Minibinder mutations against a methyltransferase FkbM domain-containing protein

The target was a methyltransferase FkbM domain-containing protein.

Target sequence: MVKIDVEGAEVKVLEGMRELTRRNKDLKLIVEFNPKNQMRVCGSHTKLFETVVVLGFKRFYAISHSLKEIALPDDVKELIRMAEATPTKCVNLLCEV

Starting binder sequence: MSYKYALVEISEDGTDIPLFDTREDAEKLLEEKGATIYDTTTKSNGITVDSAEKDGVKYLLISVN

In silico complex, binder last:
Amino acid sequence: MVKIDVEGAEVKVLEGMRELTRRNKDLKLIVEFNPKNQMRVCGSHTKLFETVVVLGFKRFYAISHSLKEIALPDDVKELIRMAEATPTKCVNLLCEV
Amino acid sequence: MSYKYALVEISEDGTDIPLFDTREDAEKLLEEKGATIYDTTTKSNGITVDSAEKDGVKYLLISVN
Repeated sequence: MVKIDVEGAEVKVLEGMRELTRRNKDLKLIVEFNPKNQMRVCGSHTKLFETVVVLGFKRFYAISHSLKEIALPDDVKELIRMAEATPTKCVNLLCEV
Repeated sequence: MSYKYALVEISEDGTDIPLFDTREDAEKLLEEKGATIYDTTTKSNGITVDSAEKDGVKYLLISVN
């Protein structure tokens, strides 16, 4: 299990991990989604989610008071709402292949 | 090398998620916080989530294979 929290640079880190994700079919990923940081750095609320899907992750959970399975890209609006409801304006995702 | 355990700590100040190699180290942190596991669920993919709470702080111990 690997954790990525780089204050909006998550897409760049993930793009640098393409070979690691290809070689490790059991990789679990925790990635922070901050909508404001993603918009500031990437100009998009969806680029992070497109990136994890392209890398081959197939199952996603929002980490909140429980581990809630979500669908990407379908649940992006719900993820924004969840993030905005927190003190730090972010939500963490658990991603798996 | 990847960690198999994540301890999610959700408080008024936000969320922290320290990672651990062993369950024992994650449980030691829970014990230091005074939190007791009250529920365990296992997903069909083998991910296990233990829930705990202390003084308004929520804990999830996420275990992966």

All structures and binding changes described here were predicted by computation, and none was checked by experiment.

Design 1. L19D and I47K together were predicted to be strongly deleterious. In the starting binder, loop residue Leu19 lay against target Lys3, while Ile47 on strand 3 grazed target Tyr61, Leu67, Leu94 and Glu96. The mutant could not be placed reliably on the target. Putting charges at two hydrophobic contact sites may have been costly, but their effects could not be separated, and the starting design remained the baseline.

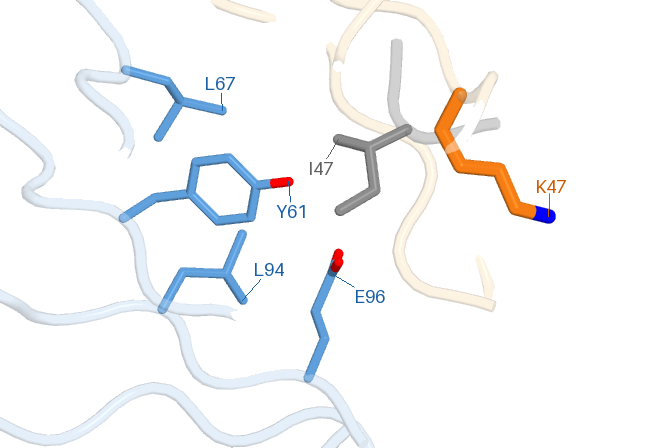
I47K beside target Tyr61, Leu67, Leu94 and Glu96, with the old side chain in gray, the new one in orange and target residues in blue. These views use one predicted model apiece and draw its polar contacts as dashes; only those that persist from model to model count as bonds in the text.

Design 2. T41V was predicted to be neutral. Neither threonine nor valine at this position on binder strand 2 held a consistent contact with the target, so swapping a hydroxyl for a methyl probably mattered little. The baseline was unchanged.

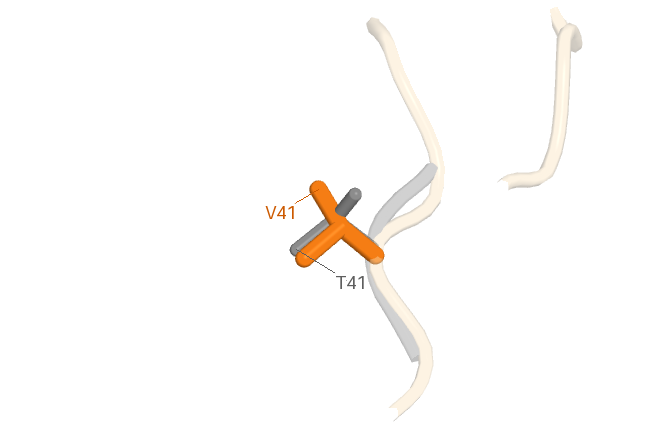
T41V, with no target residue near enough to be drawn.

Design 3. N45Y left predicted binding about where it was. Binder loop residue Asn45 had hydrogen-bonded to target Tyr61 and Glu96, whereas the tyrosine rested against target Arg59 and Glu96. The ring's packing may have made up for the lost bonds. The mutation was not kept.

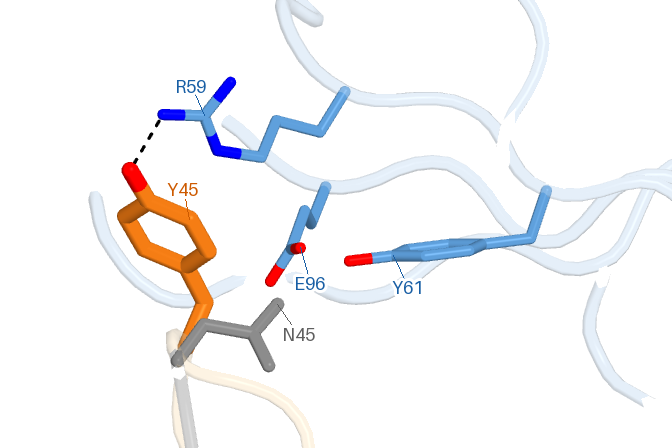
N45Y with target Arg59, Tyr61 and Glu96.

Design 4. With S44A, the binder was about as likely to bind, by the model. Ser44 on strand 2 had no persistent target contact in this baseline, and alanine made none either, which fit the lack of effect. Serine stayed.

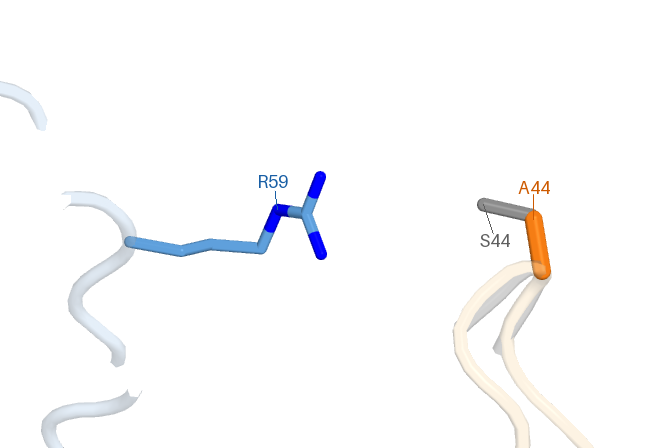
S44A near target Arg59.

Design 5. G46S was predicted to be beneficial. The binder's loop glycine had made no lasting contact, but serine hydrogen-bonded to target Lys28 and Glu96, a pair well suited to a hydroxyl that can both accept and donate. Its neighbors changed too: binder Ser44 bonded to Glu96 and Ile47 settled against target Lys28 and Leu94, while Asn45 gave up its bonds to Tyr61 and Glu96. The gain probably reflected this whole rearrangement. This design became the baseline.

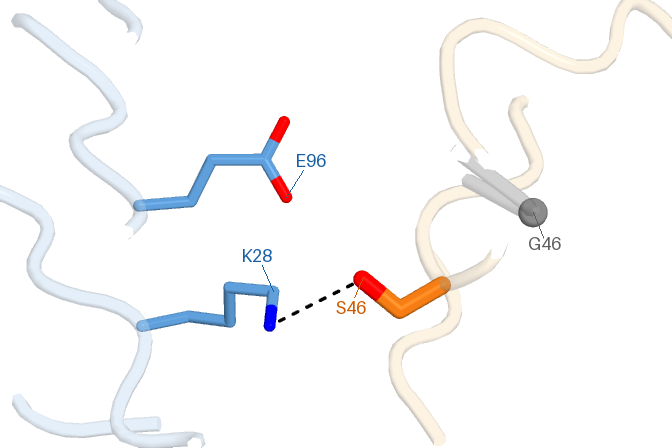
G46S with target Lys28 and Glu96.

Design 6. S2N with K43Y gave a better predicted binder. Binder loop residue Asn2 kept serine's hydrogen bond to the backbone of target Met1. On strand 2, Tyr43, like the lysine before it, lay against target Tyr61 and Leu67 and bonded to the Leu67 backbone. An aromatic ring may suit that hydrophobic surface better than a flexible, charged chain, but the contact partners were unchanged and neither mutation was tested alone. Both were carried forward.

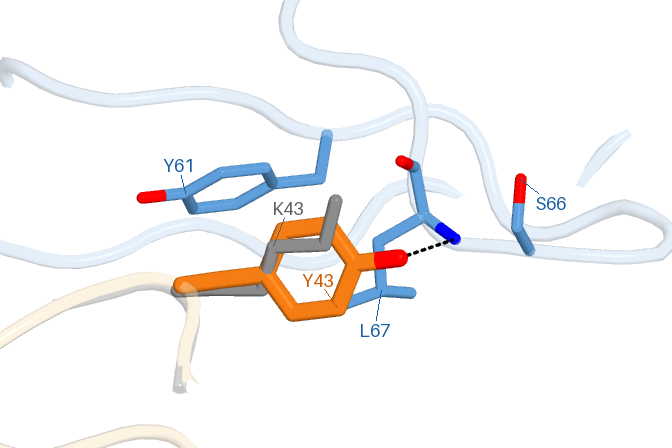
K43Y with target Tyr61, Ser66 and Leu67.

Design 7. I17L and K58Q made binding less likely, by the model. Leucine at binder loop position 17 touched the same target residues as isoleucine: Lys3, Ile30 and Asn92. On strand 4, Gln58 stayed against target His65 but lacked lysine's hydrogen bond to its backbone. That loss or the altered branching at position 17 could have been responsible, despite a new backbone hydrogen bond between binder Tyr43 and target Arg59. Neither mutation was kept.

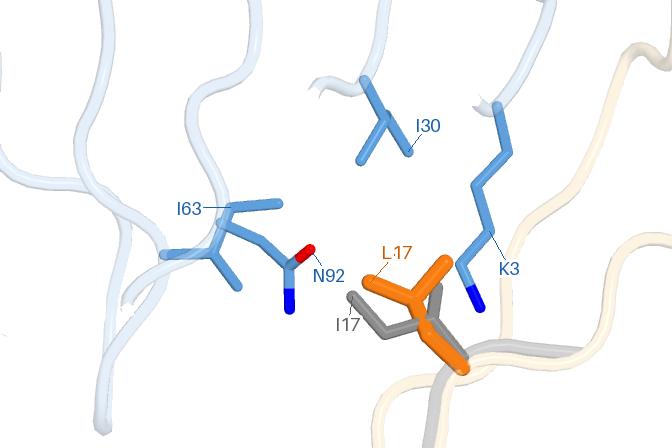
I17L with target Lys3, Ile30, Ile63 and Asn92.

Design 8. Combining L19M and I47A produced a much poorer predicted binder. Binder Met19 kept the contact with target Lys3 and also reached target Met1, as did binder Ile62. However, where Ile47 had fitted against target Lys28, Tyr61, Leu94 and Glu96, alanine only brushed Leu94 and Glu96, and binder Ser44 lost its bond to Glu96. An underfilled patch was the likelier cause, although the methionine could not be excluded. The baseline stood.

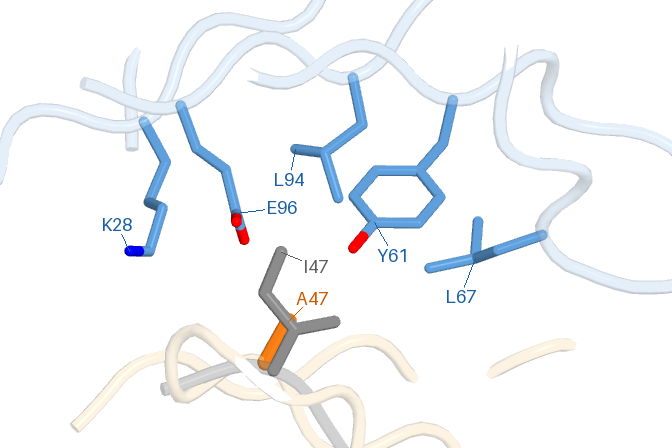
I47A with target Lys28, Tyr61, Leu67, Leu94 and Glu96.

Design 9. Y3F and I10V, both on binder strand 1, were predicted to be deleterious. Phe3 preserved the main-chain hydrogen bond with target Met1, and the smaller Val10 still met target Ser64 and His65. Elsewhere, binder Leu19 lost its packing with target Lys3 and Lys58 its packing with His65, while Ile62 gained target Ile63. Trimming these side chains may have shifted the binder's seating, and the pair was dropped.

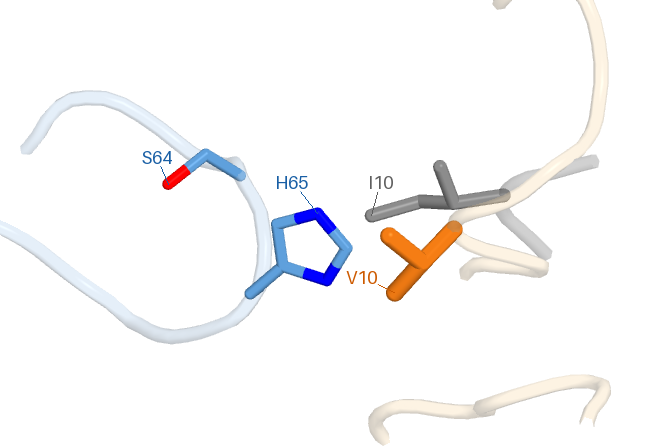
I10V with target Ser64 and His65.

Design 10. The binder carrying N2L and I17M was less likely to bind, by the model. Leu2 touched target Leu27 but lost asparagine's hydrogen bond to the target Met1 backbone. Met17 retained isoleucine's partners and added target Ile63, which binder Ile62 also reached. The extra hydrophobic contact may not have repaid the lost bond or methionine's greater flexibility. The baseline was retained.

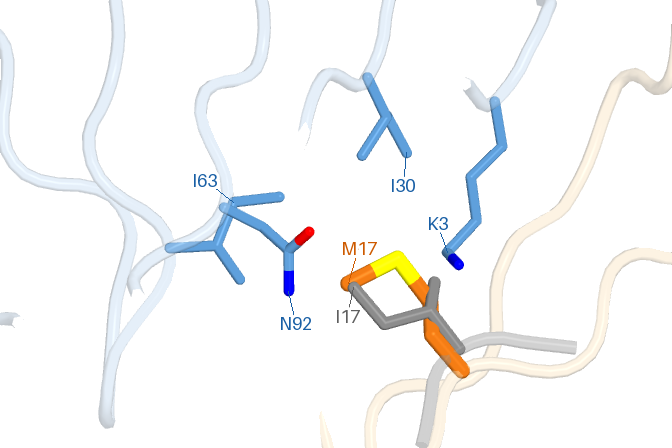
I17M with target Lys3, Ile30, Ile63 and Asn92.

Design 11. T42Q together with S51N was predicted to be beneficial. Position 42 on binder strand 2 had no regular target contact before or after. On strand 3, Asn51 just reached target His65, which serine had not consistently touched. So light a contact did not readily explain the gain, and neither mutation could be credited alone. Both entered the baseline.

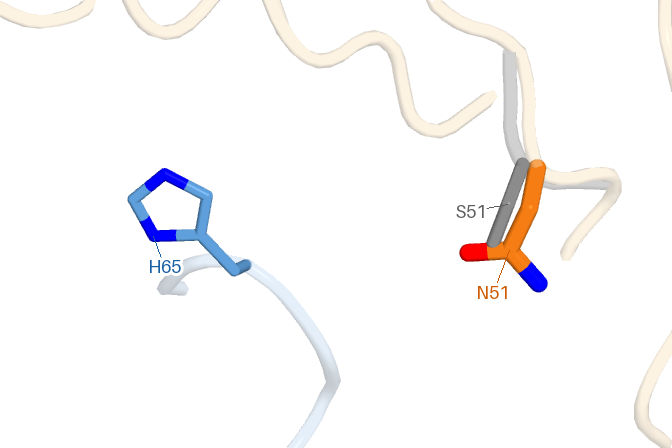
S51N with target His65.

Design 12. S46G and V64I yielded a far poorer predicted binder. Restoring the binder's glycine removed the hydrogen bonds to target Lys28 and Glu96. Binder Ser44 also let go of Glu96, and Ile47 of Lys28 and target Tyr61, although Asn45 recovered its original bonds and Ile17 gained a backbone bond with target Lys3. On strand 4, Ile64 touched target Met1 and Lys28 as valine had. The result fit design 5, though the larger Ile64 may have contributed. Neither mutation was adopted.

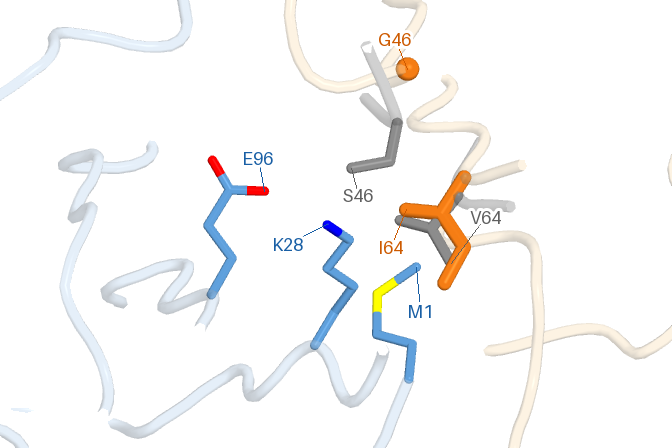
V64I and S46G with target Met1, Lys28 and Glu96.

Design 13. For I47Y with N51R, the predicted effect was deleterious. Binder Tyr47 kept isoleucine's partners, added target Leu67 and hydrogen-bonded to target Glu96. Arg51 turned a glancing contact with target His65 into packing and hydrogen bonds, and binder Ala52 and Tyr59 made backbone bonds with His65 as well. But binder Tyr43 lost target Tyr61, Ser44 its bond to Glu96, and Ser46 its bond to target Lys28. The bulky ring may have displaced neighbors that mattered more than the new contacts. The baseline did not change.

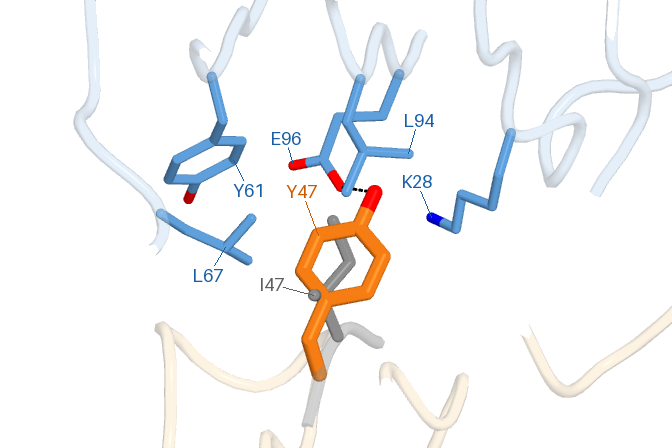
I47Y with target Lys28, Tyr61, Leu67, Leu94 and Glu96.

Design 14. Y3G and I17L left the binder much less likely to bind, by the model. Gly3 kept the main-chain bond with target Met1, and Leu17 kept isoleucine's partners. Binder Leu17 and the binder's own Met1 formed backbone bonds with target Lys3. However, binder Asn2 and Ala6 both lost target Met1, and Ile62 traded target Leu94 for Ile63. Glycine is a poor strand former and may have loosened the start of strand 1, though its effect was not isolated. Both mutations were discarded.

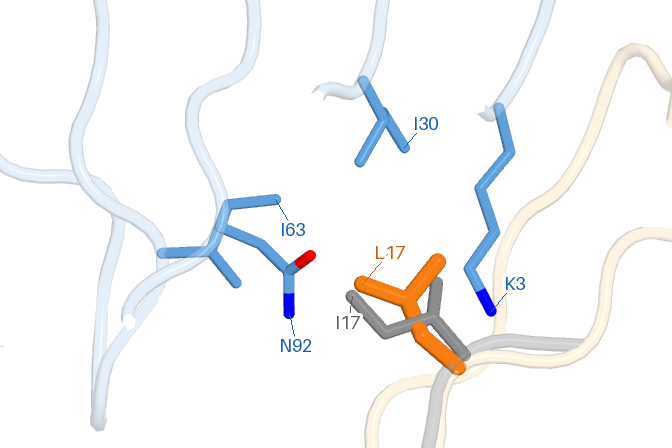
I17L with target Lys3, Ile30, Ile63 and Asn92.

Design 15. V64L alone gave a poorer predicted binder. Leucine still met target Met1 and Lys28, but binder Ile47 lost its contact with Lys28, and Ile62 its contact with target Leu94. The longer side chain probably crowded this end of strand 4, a reading also compatible with V64I in design 12. Valine stayed.

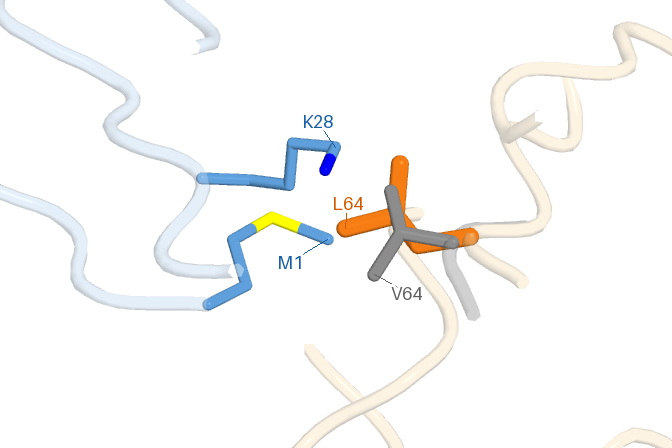
V64L with target Met1 and Lys28.

Design 16. Y43N and S46W were jointly predicted to be deleterious. Binder Asn43 still touched target Leu67 but lost both target Tyr61 and the bond to the Leu67 backbone. Trp46 leaned against target Lys28 without serine's bonds to Lys28 and Glu96, and binder Ile47 lost contact with both of those target residues. Either the shortened side chain or the oversized one could have accounted for the decline, and neither was kept.

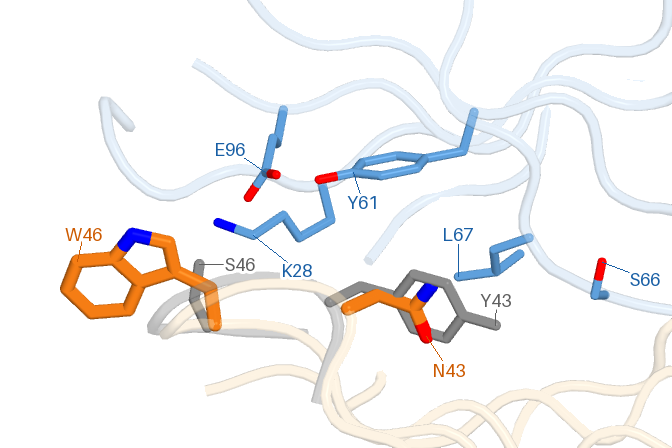
Y43N and S46W with target Lys28, Tyr61, Ser66, Leu67 and Glu96.

The best design overall was design 11, carrying S2N, T42Q, K43Y, G46S and S51N. It was a far better predicted binder than the starting design, and its interface was modelled with confidence.

Final binder sequence: MNYKYALVEISEDGTDIPLFDTREDAEKLLEEKGATIYDTTQYSNSITVDNAEKDGVKYLLISVN

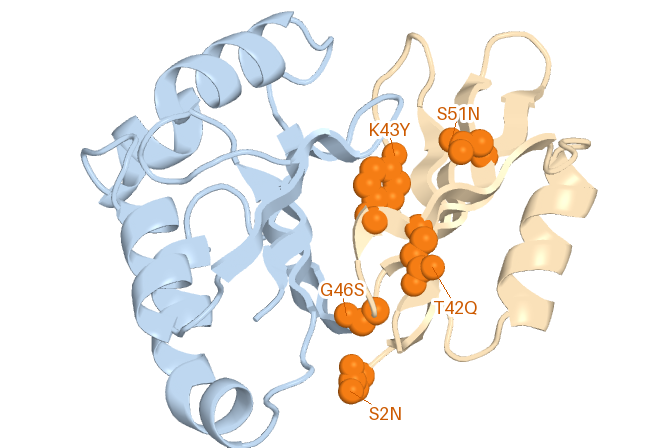
The final complex, with the target in pale blue, the binder in pale orange and side chains that differ from the start as orange spheres.

The predictions favored a small hydrogen-bonding side chain at binder position 46, where serine bridged target Lys28 and Glu96 with support from Ser44. They also favored compact valine at 64, against target Met1 and Lys28. These preferences had the clearest support, since each was tested by a single mutation.

Evidence from paired mutations pointed to a medium-sized, branched hydrophobic residue at binder position 47, covering target Lys28, Tyr61, Leu94 and Glu96, and to tyrosine at 43, over target Tyr61 and Leu67. The best model also used Asn2 and Tyr3 to hold the target Met1 backbone, Ile17 and Leu19 against target Lys3, and Ile10 and Lys58 at target His65. Binder Ala6, Val8, Val49, Leu60 and Ile62 supplied further hydrophobic packing but were never varied.

The predictions argued against enlarging position 64 and, less directly, against charge at 19 and 47, shrinking or enlarging 47, glycine at 3 or 46, and tryptophan at 46. They favored preserving the fit around target Lys28 and Glu96 over simply adding contacts.